# Fitting a nanobody to a cupin from Alcanivorax

An aspartate sits just after a proline in a loop of our target, a Cupin 2 conserved barrel domain-containing protein from Alcanivorax. Nearby are strands bearing both greasy and charged side chains, and another loop rich in polar residues. The binder is a nanobody, numbered sequentially along its chain rather than by an antibody scheme.

The target sequence: MALNVTGCSTASHAQHKSAHVTSPDQYRVLLENDQVLVLEMVLEPGESDRPHDHRDETVYFQKGGSLRITLPGGDAMDVTVPDGHVMWHKAWSHQVTNTGSEPVMAIIVEEKP

The starting nanobody: QVQLQESGGGLVQPGGSLRLSCAASGDILIFRKQGWYRQSPGKQRELVATISSSGSTKHVYSVKGRFTISRENAKNAWYLQMNSLKPEDTGVYYCHARDRSLRSSWGQGTQVTVSS

Backbone model:
């Protein structure tokens, strides 16, 4: 009896799930090369993306607003950012909801290893 | 610049039905998805339902089983059939569409009021 584990691996290690793959309605690729992935994000009022992973990222908010960021395990935080805000965050996973009344728009630059 | 206009809102008693229509001024095949949002008094605008270019639909939990989004590409229109309406469904309903460059088009809104 031969056990075939190809494609049926029991490895529990989470795979990297990029925002533009899991949430193509909210994210699109602007540029990708060996060094960076650059995404555009748009969340309309009340809109949510799906859980996704970021590598180390710089985020420029073309249009700021109020967001609810939900982490793995369900903890959530509310943030408000002004137009033009720039942030950096080490690689993490989350889901984002626009809790404000205006669109939130951002450019995200993810650094590749 | 495709413009969107809602119609079909109005006053209805609890348990009643309404059918909202969104008419687009141009070809809706440019859109990646269409949807409906609503804004209740004192609350933020929220998603109600979406329909993708392939025809897949999603409805938020609070309306699942009661509301149905549909689309007629030949008429450049999409719809929200609202059944078993409740007072908490009261609000301004907006049609929405997003193109492949993530640009949004919004209607002006139509009032839905569910009251005895």
């Amino acid at each position: 009896m031969a056990l075939n584990v190809t494609g049926c691996s029991t490895a529990s290690h989470a795979q990297h799930k990029s925002a533009h793959v899991t949430s193509p309605d909210q994210y699109r690729v602007l540029l990708e090369n060996d060094q960076v992935l650059v995404l555009e994000m748009v969340l309309e009022p009340g809109e949510s993306d799906r859980p996704h992973d970021h590598r180390d990222e710089t985020v420029y908010f073309q249009k700021g607003g109020s967001l609810r960021i939900t982490l793995p395990g369900g903890d959530a935080m509310d943030v408000t950012v002004p137009d033009g805000h720039v942030m950096w965050h080490k690689a993490w996973s989350h889901q984002v909801t626009n809790t404000g009344s205006e669109p939130v728009m951002a450019i995200i630059v993810e650094e590749k290893p | 610049q495709v413009q969107l206009q809602e119609s079909g809102g109005g006053l209805v008693q609890p348990g009643g039905s309404l059918r909202l229509s969104c008419a687009a001024s141009g070809d809706i095949l440019i859109f990646r998805k269409q949807g409906w949002y609503r804004q209740s008094p004192g609350k933020q605008r929220e998603l109600v339902a979406t329909i993708s270019s392939s025809g897949s639909t999603k409805h938020v939990y609070s309306v699942k089983g009661r509301f149905t989004i549909s689309r007629e590409n030949a008429k450049n229109a999409w719809y929200l059939q609202m059944n078993s309406l409740k007072p908490e469904d009261t609000g301004v309903y907006y049609c929405h569409a997003r193109d492949r460059s993530l640009r949004s088009s919004w209607g002006q809104g139509t009032q839905v009021t569910v009251s005895s």

Every structure and outcome here is a computed prediction, and none has been measured. Each trial alters the running best and is compared with it, beginning with the starting nanobody, which the model cannot place on the target with confidence.

## Trial 1: positions 33 and 100

Leucine in place of the binder's Lys33 in CDR1, together with tyrosine in place of Arg100 in CDR3, leaves predicted binding about the same. Two positive charges give way to more hydrophobic side chains, but the pose is uncertain both before and after, so there are no reliable contacts to compare. Neither substitution is kept.

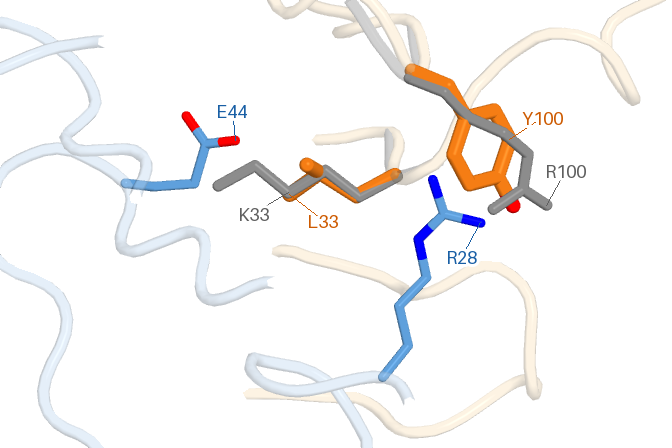
Leu33 and Tyr100 with target Arg28 and Glu44, the old binder overlaid on the new pose; in the close-ups, old side chains are gray, new ones orange and target residues blue. Only one of the repeated predictions is pictured each time, with dashes for its possible hydrogen bonds; the discussion ignores those that don't recur across predictions.

## Trial 2: position 98

Isoleucine in place of Arg98, in the binder's CDR3, is a predicted loss. A long, charged hydrogen-bond donor becomes a short, branched hydrocarbon. With neither version docked convincingly, contacts cannot tell us why this hurts. Arg98 stays.

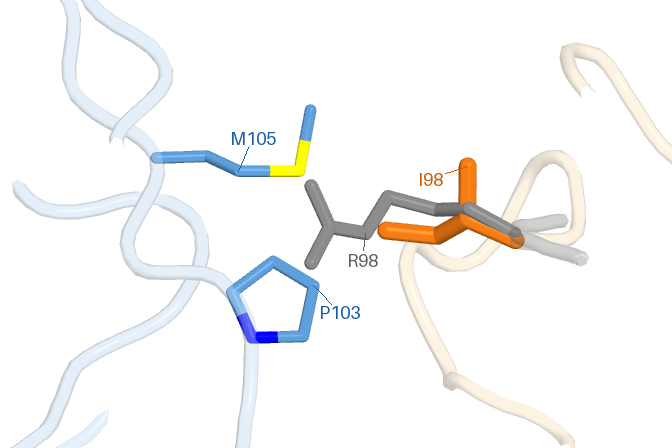
Isoleucine in place of Arg98 with target Pro103 and Met105, the old binder overlaid on the new pose.

## Trial 3: position 102

With glutamate in place of Leu102 in CDR3, the nanobody is less likely to bind, by the model. A carboxylate is much harder to bury than a leucine, which might matter, though the pose remains too uncertain to say. The leucine is retained.

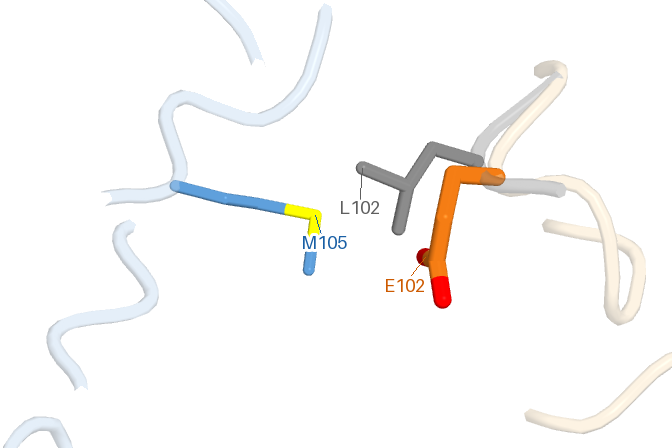
Glutamate in place of Leu102 with target Met105, the old binder overlaid on the new pose.

## Trial 4: position 100

Leucine in place of the binder's Arg100 makes no real difference to predicted binding. The arginine has no dependable placement, and the leucine only grazes target Arg28. As in trial 1, removing this CDR3 charge brings no evident benefit, and the substitution is dropped.

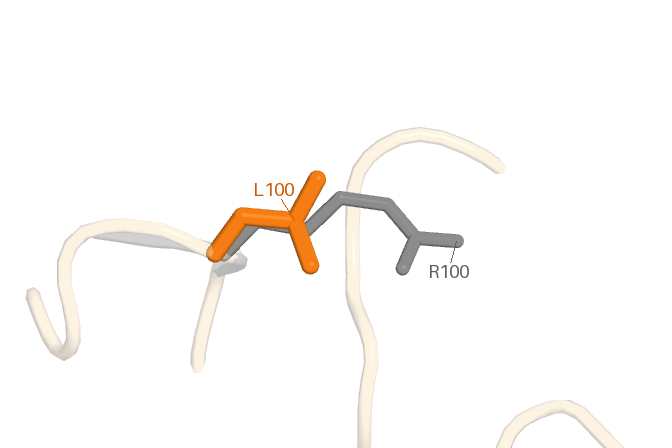
Leucine in place of Arg100, with no target residue near enough to draw.

## Trial 5: position 102

Tyrosine in place of the binder's Leu102 gives a poorer predicted binder. The side chain keeps much of its hydrophobic character but gains bulk and a hydroxyl. Again no trustworthy pose emerges to explain the result, and leucine remains.

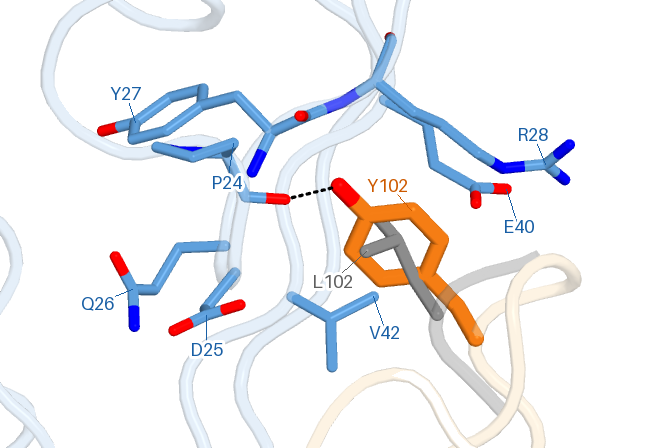
Tyrosine in place of Leu102, with target Pro24 through Arg28, Glu40 and Val42.

## Trial 6: position 103

Putting proline in place of Arg103 in CDR3 brings a predicted loss. Proline removes a charge and a backbone NH while restricting the loop's shape. Any of these could matter, and the unresolved docking cannot distinguish them. The starting nanobody is still the running best.

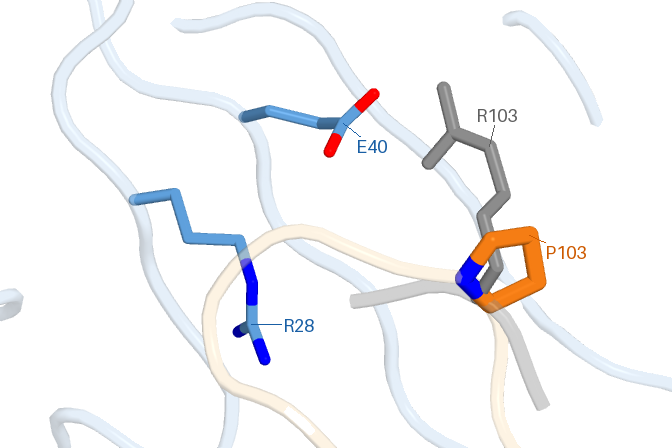
Proline in place of Arg103, with target Arg28 and Glu40.

## Trial 7: positions 54 and 101

Aspartate in place of Ser54 in CDR2, with tyrosine in place of Ser101 in CDR3, makes the nanobody more likely to bind, by the model. Where the serines had no reliable placement, Tyr101 now rests against target Arg28, while Asp54 finds no consistent partner.

An aromatic ring suits arginine, offering a flat face to its guanidinium group and aliphatic stem. It is tempting to credit the tyrosine, but the substitutions arrive together and we cannot separate them. Both enter the running best.

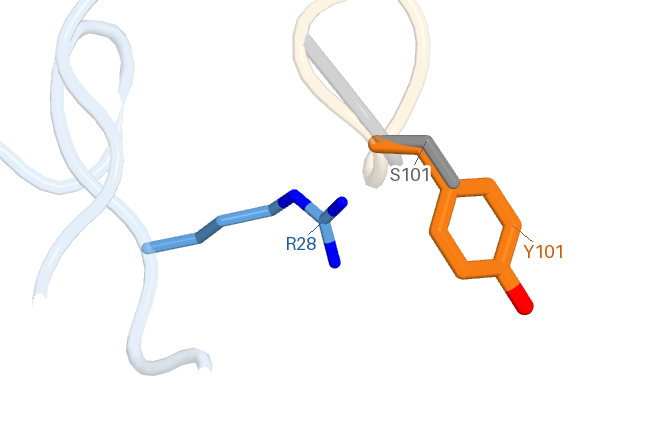
Tyrosine in place of Ser101, with target Arg28.

## Trial 8: position 33

Leucine in place of the binder's Lys33, this time alone, is a predicted gain. The lysine lies against target Asp25 and forms a salt bridge with target Glu47. Leucine preserves the packing and gives up the bridge.

The surroundings adjust too. Binder Arg32 gains a hydrogen bond to the backbone of target Tyr27, binder Ser52 gains one to Asp25, and framework Leu47 settles against target Gly46. Binder Lys58 is no longer close to the like charge of target Arg50, although binder Arg98 loses a salt bridge with target Glu44.

I infer that leucine's shape lets the neighbouring residues seat better, outweighing the lost charge pairs. The same substitution showed no benefit in trial 1, with a different partner and background, so context seems to matter. Leu33 is carried forward.

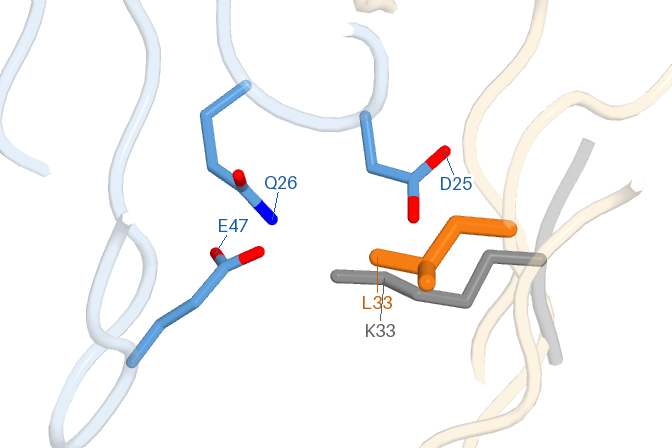
Leucine in place of Lys33, with target Asp25, Gln26 and Glu47.

## Trial 9: position 33

Isoleucine in place of the binder's Leu33 yields a poorer predicted binder. Both isomers lie against target Asp25, so the contacts do not explain the difference. Isoleucine branches closer to the backbone and may fit less comfortably, which would make shape as important as hydrophobicity here. Leu33 stays.

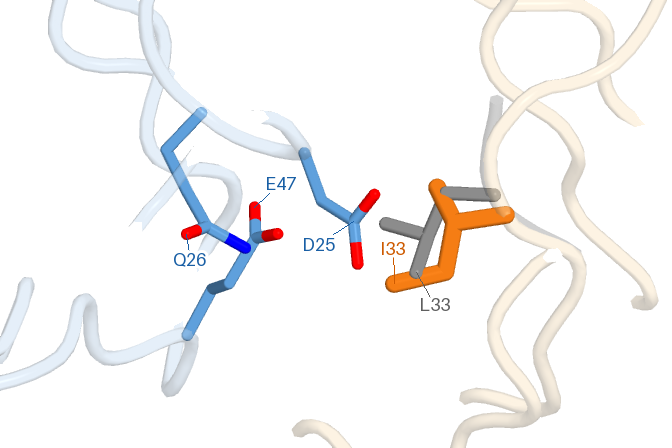
Isoleucine in place of Leu33, with target Asp25, Gln26 and Glu47.

## Trial 10: positions 52 and 101

With arginine in place of Ser52 in CDR2 and phenylalanine in place of Tyr101 in CDR3, the model makes binding less likely. Arg52 replaces the serine's hydrogen bond to target Asp25 with packing and a salt bridge, and Phe101 meets target Arg28 as the tyrosine does.

Elsewhere, binder Arg32 loses its bond to the target's Tyr27 backbone, and binder Leu47 leaves target Gly46. The long arginine may disturb the fit, or the missing tyrosine hydroxyl may matter. Either way, a new salt bridge is not enough, and neither substitution is kept.

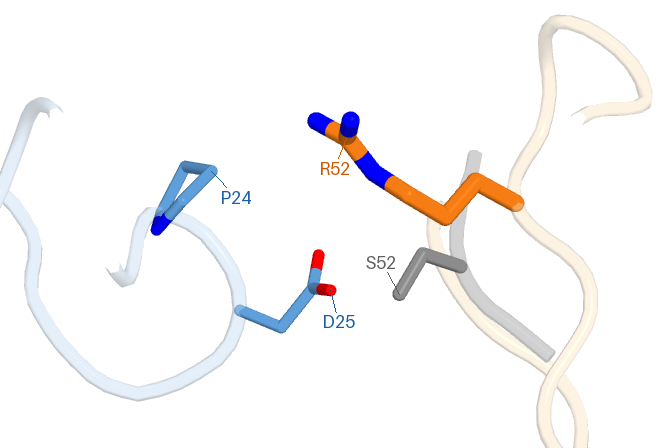
Arginine in place of Ser52, with target Pro24 and Asp25.

## Trial 11: positions 33 and 52

Methionine in place of the binder's Leu33, combined with threonine in place of Ser52, produces a large predicted loss. Met33 still lies against target Asp25, but Thr52 merely brushes that residue, where serine makes a hydrogen bond. Binder Arg98 regains its salt bridge with target Glu44, while binder Arg32 loses its bond to the target's Tyr27 backbone.

Both substitutions border the same aspartate, so together they may spoil the fit around it. We cannot apportion the damage, and both are discarded.

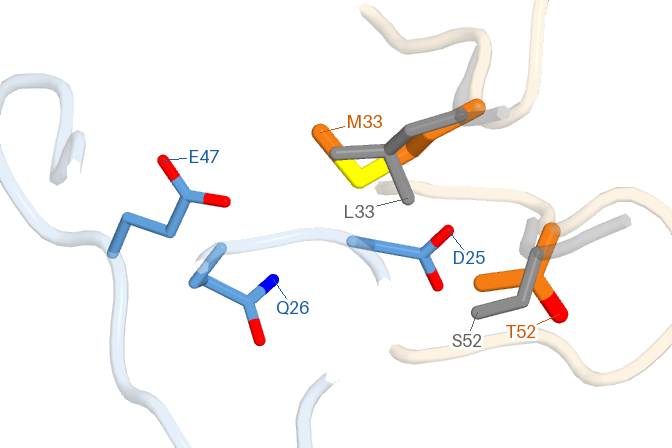
Methionine in place of Leu33 and threonine in place of Ser52, with target Asp25, Gln26 and Glu47.

## Trial 12: position 104

Arginine in place of Ser104 in CDR3 makes a poorer predicted binder. The serine hydrogen-bonds to target Glu44. Arginine forms a salt bridge there and reaches across target Val42, Pro103 and Met105. Binder His96 also comes against Glu44, while the bond from binder Arg32 to the target's Tyr27 backbone disappears.

The added contacts do not account for the loss. Perhaps confining a long, charged side chain against a hydrophobic patch costs more than it returns. Ser104 remains.

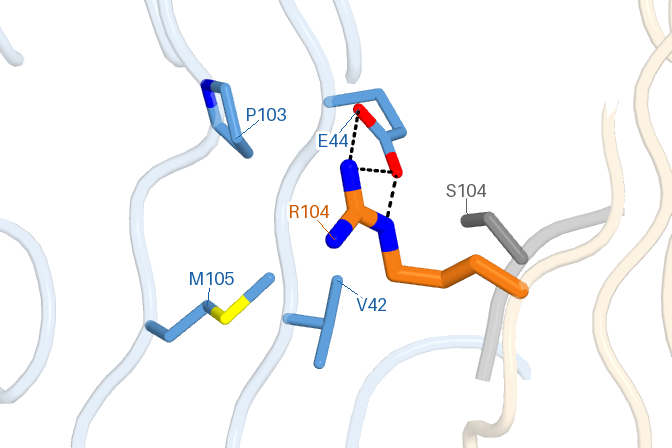
Arginine in place of Ser104, with target Val42, Glu44, Pro103 and Met105.

## Trial 13: position 53

Predicted binding is essentially unchanged with tyrosine in place of Ser53 in CDR2. Neither side chain holds a lasting contact with the target, so the ring apparently has nothing to work with. Binder Arg32 again loses its bond to the target's Tyr27 backbone, which suggests that this bond alone does not decide the outcomes. The serine stays.

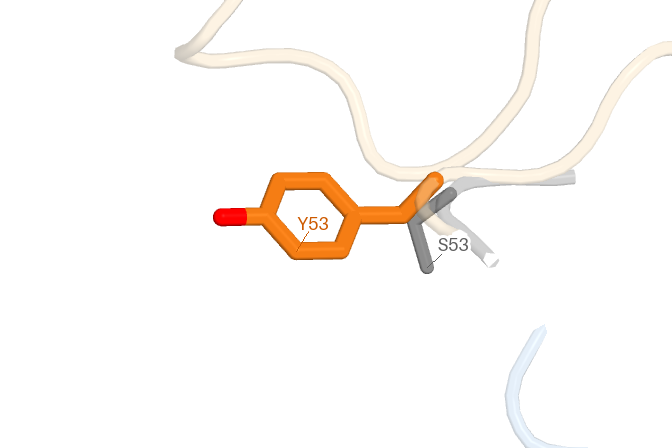
Tyrosine in place of Ser53, with no target residue near enough to draw.

## Trial 14: position 102

Tyrosine in place of the binder's Leu102, tried on the present running best, is a predicted loss. This time we can see the setting. Leucine nestles among target Gln26, Tyr27, Arg28, Glu40, Met41 and Val42. Tyrosine gives up Glu40 and Met41, touches Asp25, and hydrogen-bonds to the backbone of target Pro24 and Tyr27.

Binder Arg32 trades its Tyr27 bond for a salt bridge with Asp25, and binder Tyr101 comes off target Arg28. The larger ring probably fits the leucine's niche badly and dislodges its neighbour. A preference for a compact hydrophobe would also fit trials 3 and 5. Leu102 is retained.

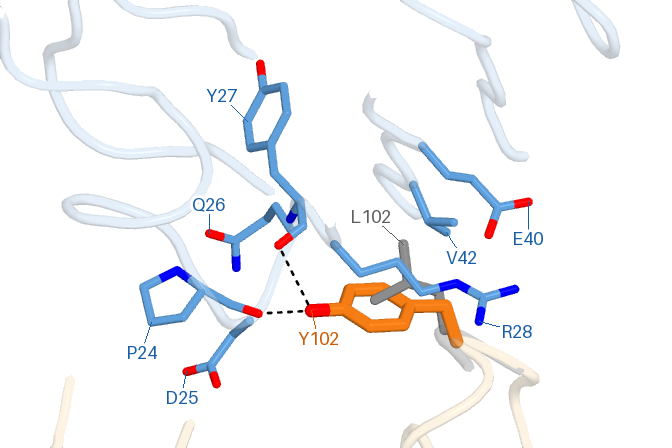
Tyrosine in place of Leu102, with target Pro24 through Arg28, Glu40 and Val42.

## Trial 15: position 52

With tyrosine in place of the binder's Ser52, the nanobody is a better predicted binder. The serine's hydrogen bond to target Asp25 gives way to packing by the ring, and neighbouring binder Ser53 now bonds to Asp25 through both its backbone and its side chain. Framework Tyr37 exchanges packing on target Glu44 for a hydrogen bond to the backbone of target Pro45. Binder Arg32 lets go of target Tyr27.

The likely advantage is that the ring covers the aspartate while Ser53 satisfies its polar needs. Arginine also packed here in trial 10, but without recruiting Ser53, and alongside another substitution. Tyr52 joins the running best.

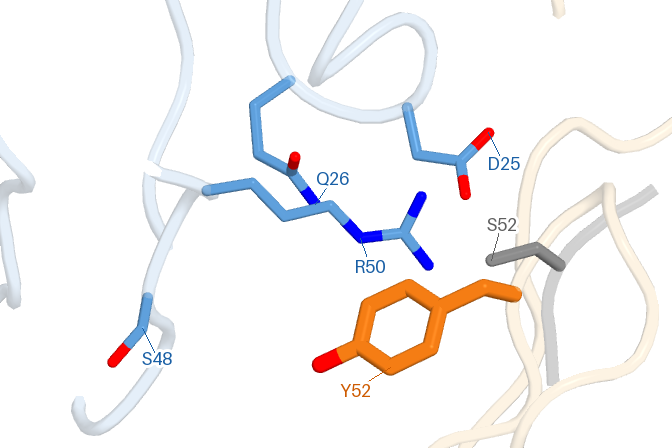
Tyrosine in place of Ser52, with target Asp25, Gln26, Ser48 and Arg50.

## Trial 16: positions 53 and 54

Asparagine in place of Ser53 and threonine in place of Asp54, both in CDR2, leave the nanobody less likely to bind, by the model. Asn53 holds no steady contact where serine bonds to target Asp25. Asp54 has by now acquired a salt bridge with target Arg50, which Thr54 abandons to lie against target Pro24 and Asp25 and hydrogen-bond to the latter.

The pose itself changes, so these are more than local swaps. The pair probably removes interactions that hold CDR2 in register, though neither substitution can be blamed individually. Both are dropped.

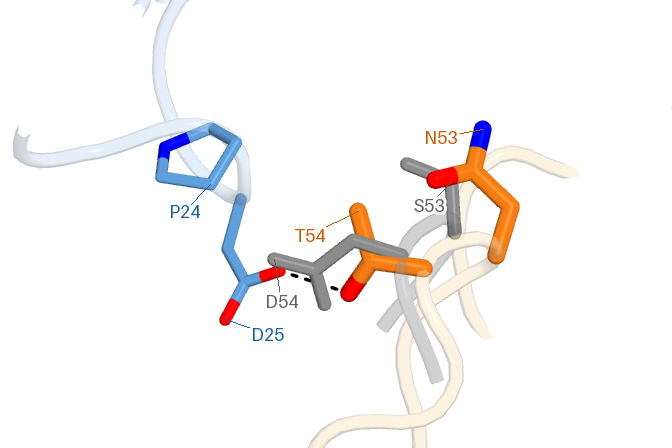
Asparagine in place of Ser53 and threonine in place of Asp54 with target Pro24 and Asp25, the old binder overlaid on the new pose.

## The resulting nanobody

The best design overall comes from trial 15 and carries Leu33, Tyr52, Asp54 and Tyr101. It is a large predicted gain over the start, and its interface is modelled with confidence.

Its sequence: QVQLQESGGGLVQPGGSLRLSCAASGDILIFRLQGWYRQSPGKQRELVATIYSDGSTKHVYSVKGRFTISRENAKNAWYLQMNSLKPEDTGVYYCHARDRYLRSSWGQGTQVTVSS

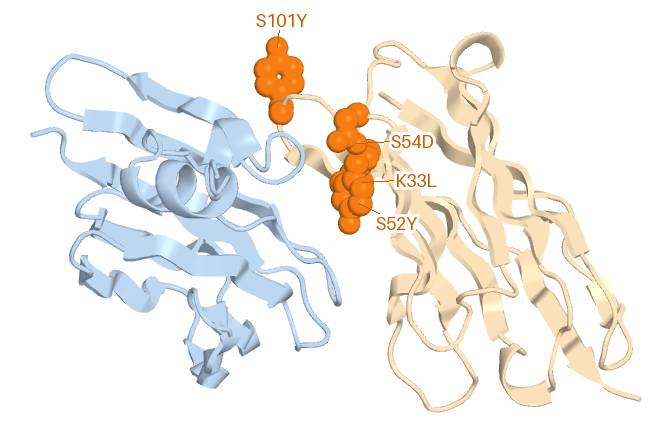
The final complex, with the target pale blue, the binder pale orange and the side chains that differ from the start as orange spheres.

## What this target wants

The predictions favor surrounding target Asp25 with both packing and hydrogen bonds. On the binder, that means leucine at 33, an aromatic ring at 52 and a small hydrogen-bonding serine at 53. Binder Arg32 also lies against Asp25 and bonds to the backbone of target Pro24. Binder Arg98 bonds to the Asp25 backbone, packs against target Val42 and pairs with target Glu47.

On the target's strands, the model favors a compact hydrophobe at binder position 102, between the Gln26 to Arg28 and Glu40 to Val42 stretches, with Tyr101 beside it on target Arg28.

Polar partners complete the modelled interface. Binder Asp54 and Ser56 engage target Arg50, and binder Lys58 bonds to target Ser48. Target Glu44 is met by a small serine at binder 104 and by framework Arg45 and Trp106, while framework Tyr37 and Leu47 hold target Pro45 and Gly46. Most of these were never varied, so their individual worth is unknown.

The predictions argue against isoleucine at binder 33 or 98, glutamate or tyrosine at 102, proline at 103 and arginine at 104. They also discourage adding positive charge simply because the site is acidic: in these models, a close fit appears to count for more than another salt bridge.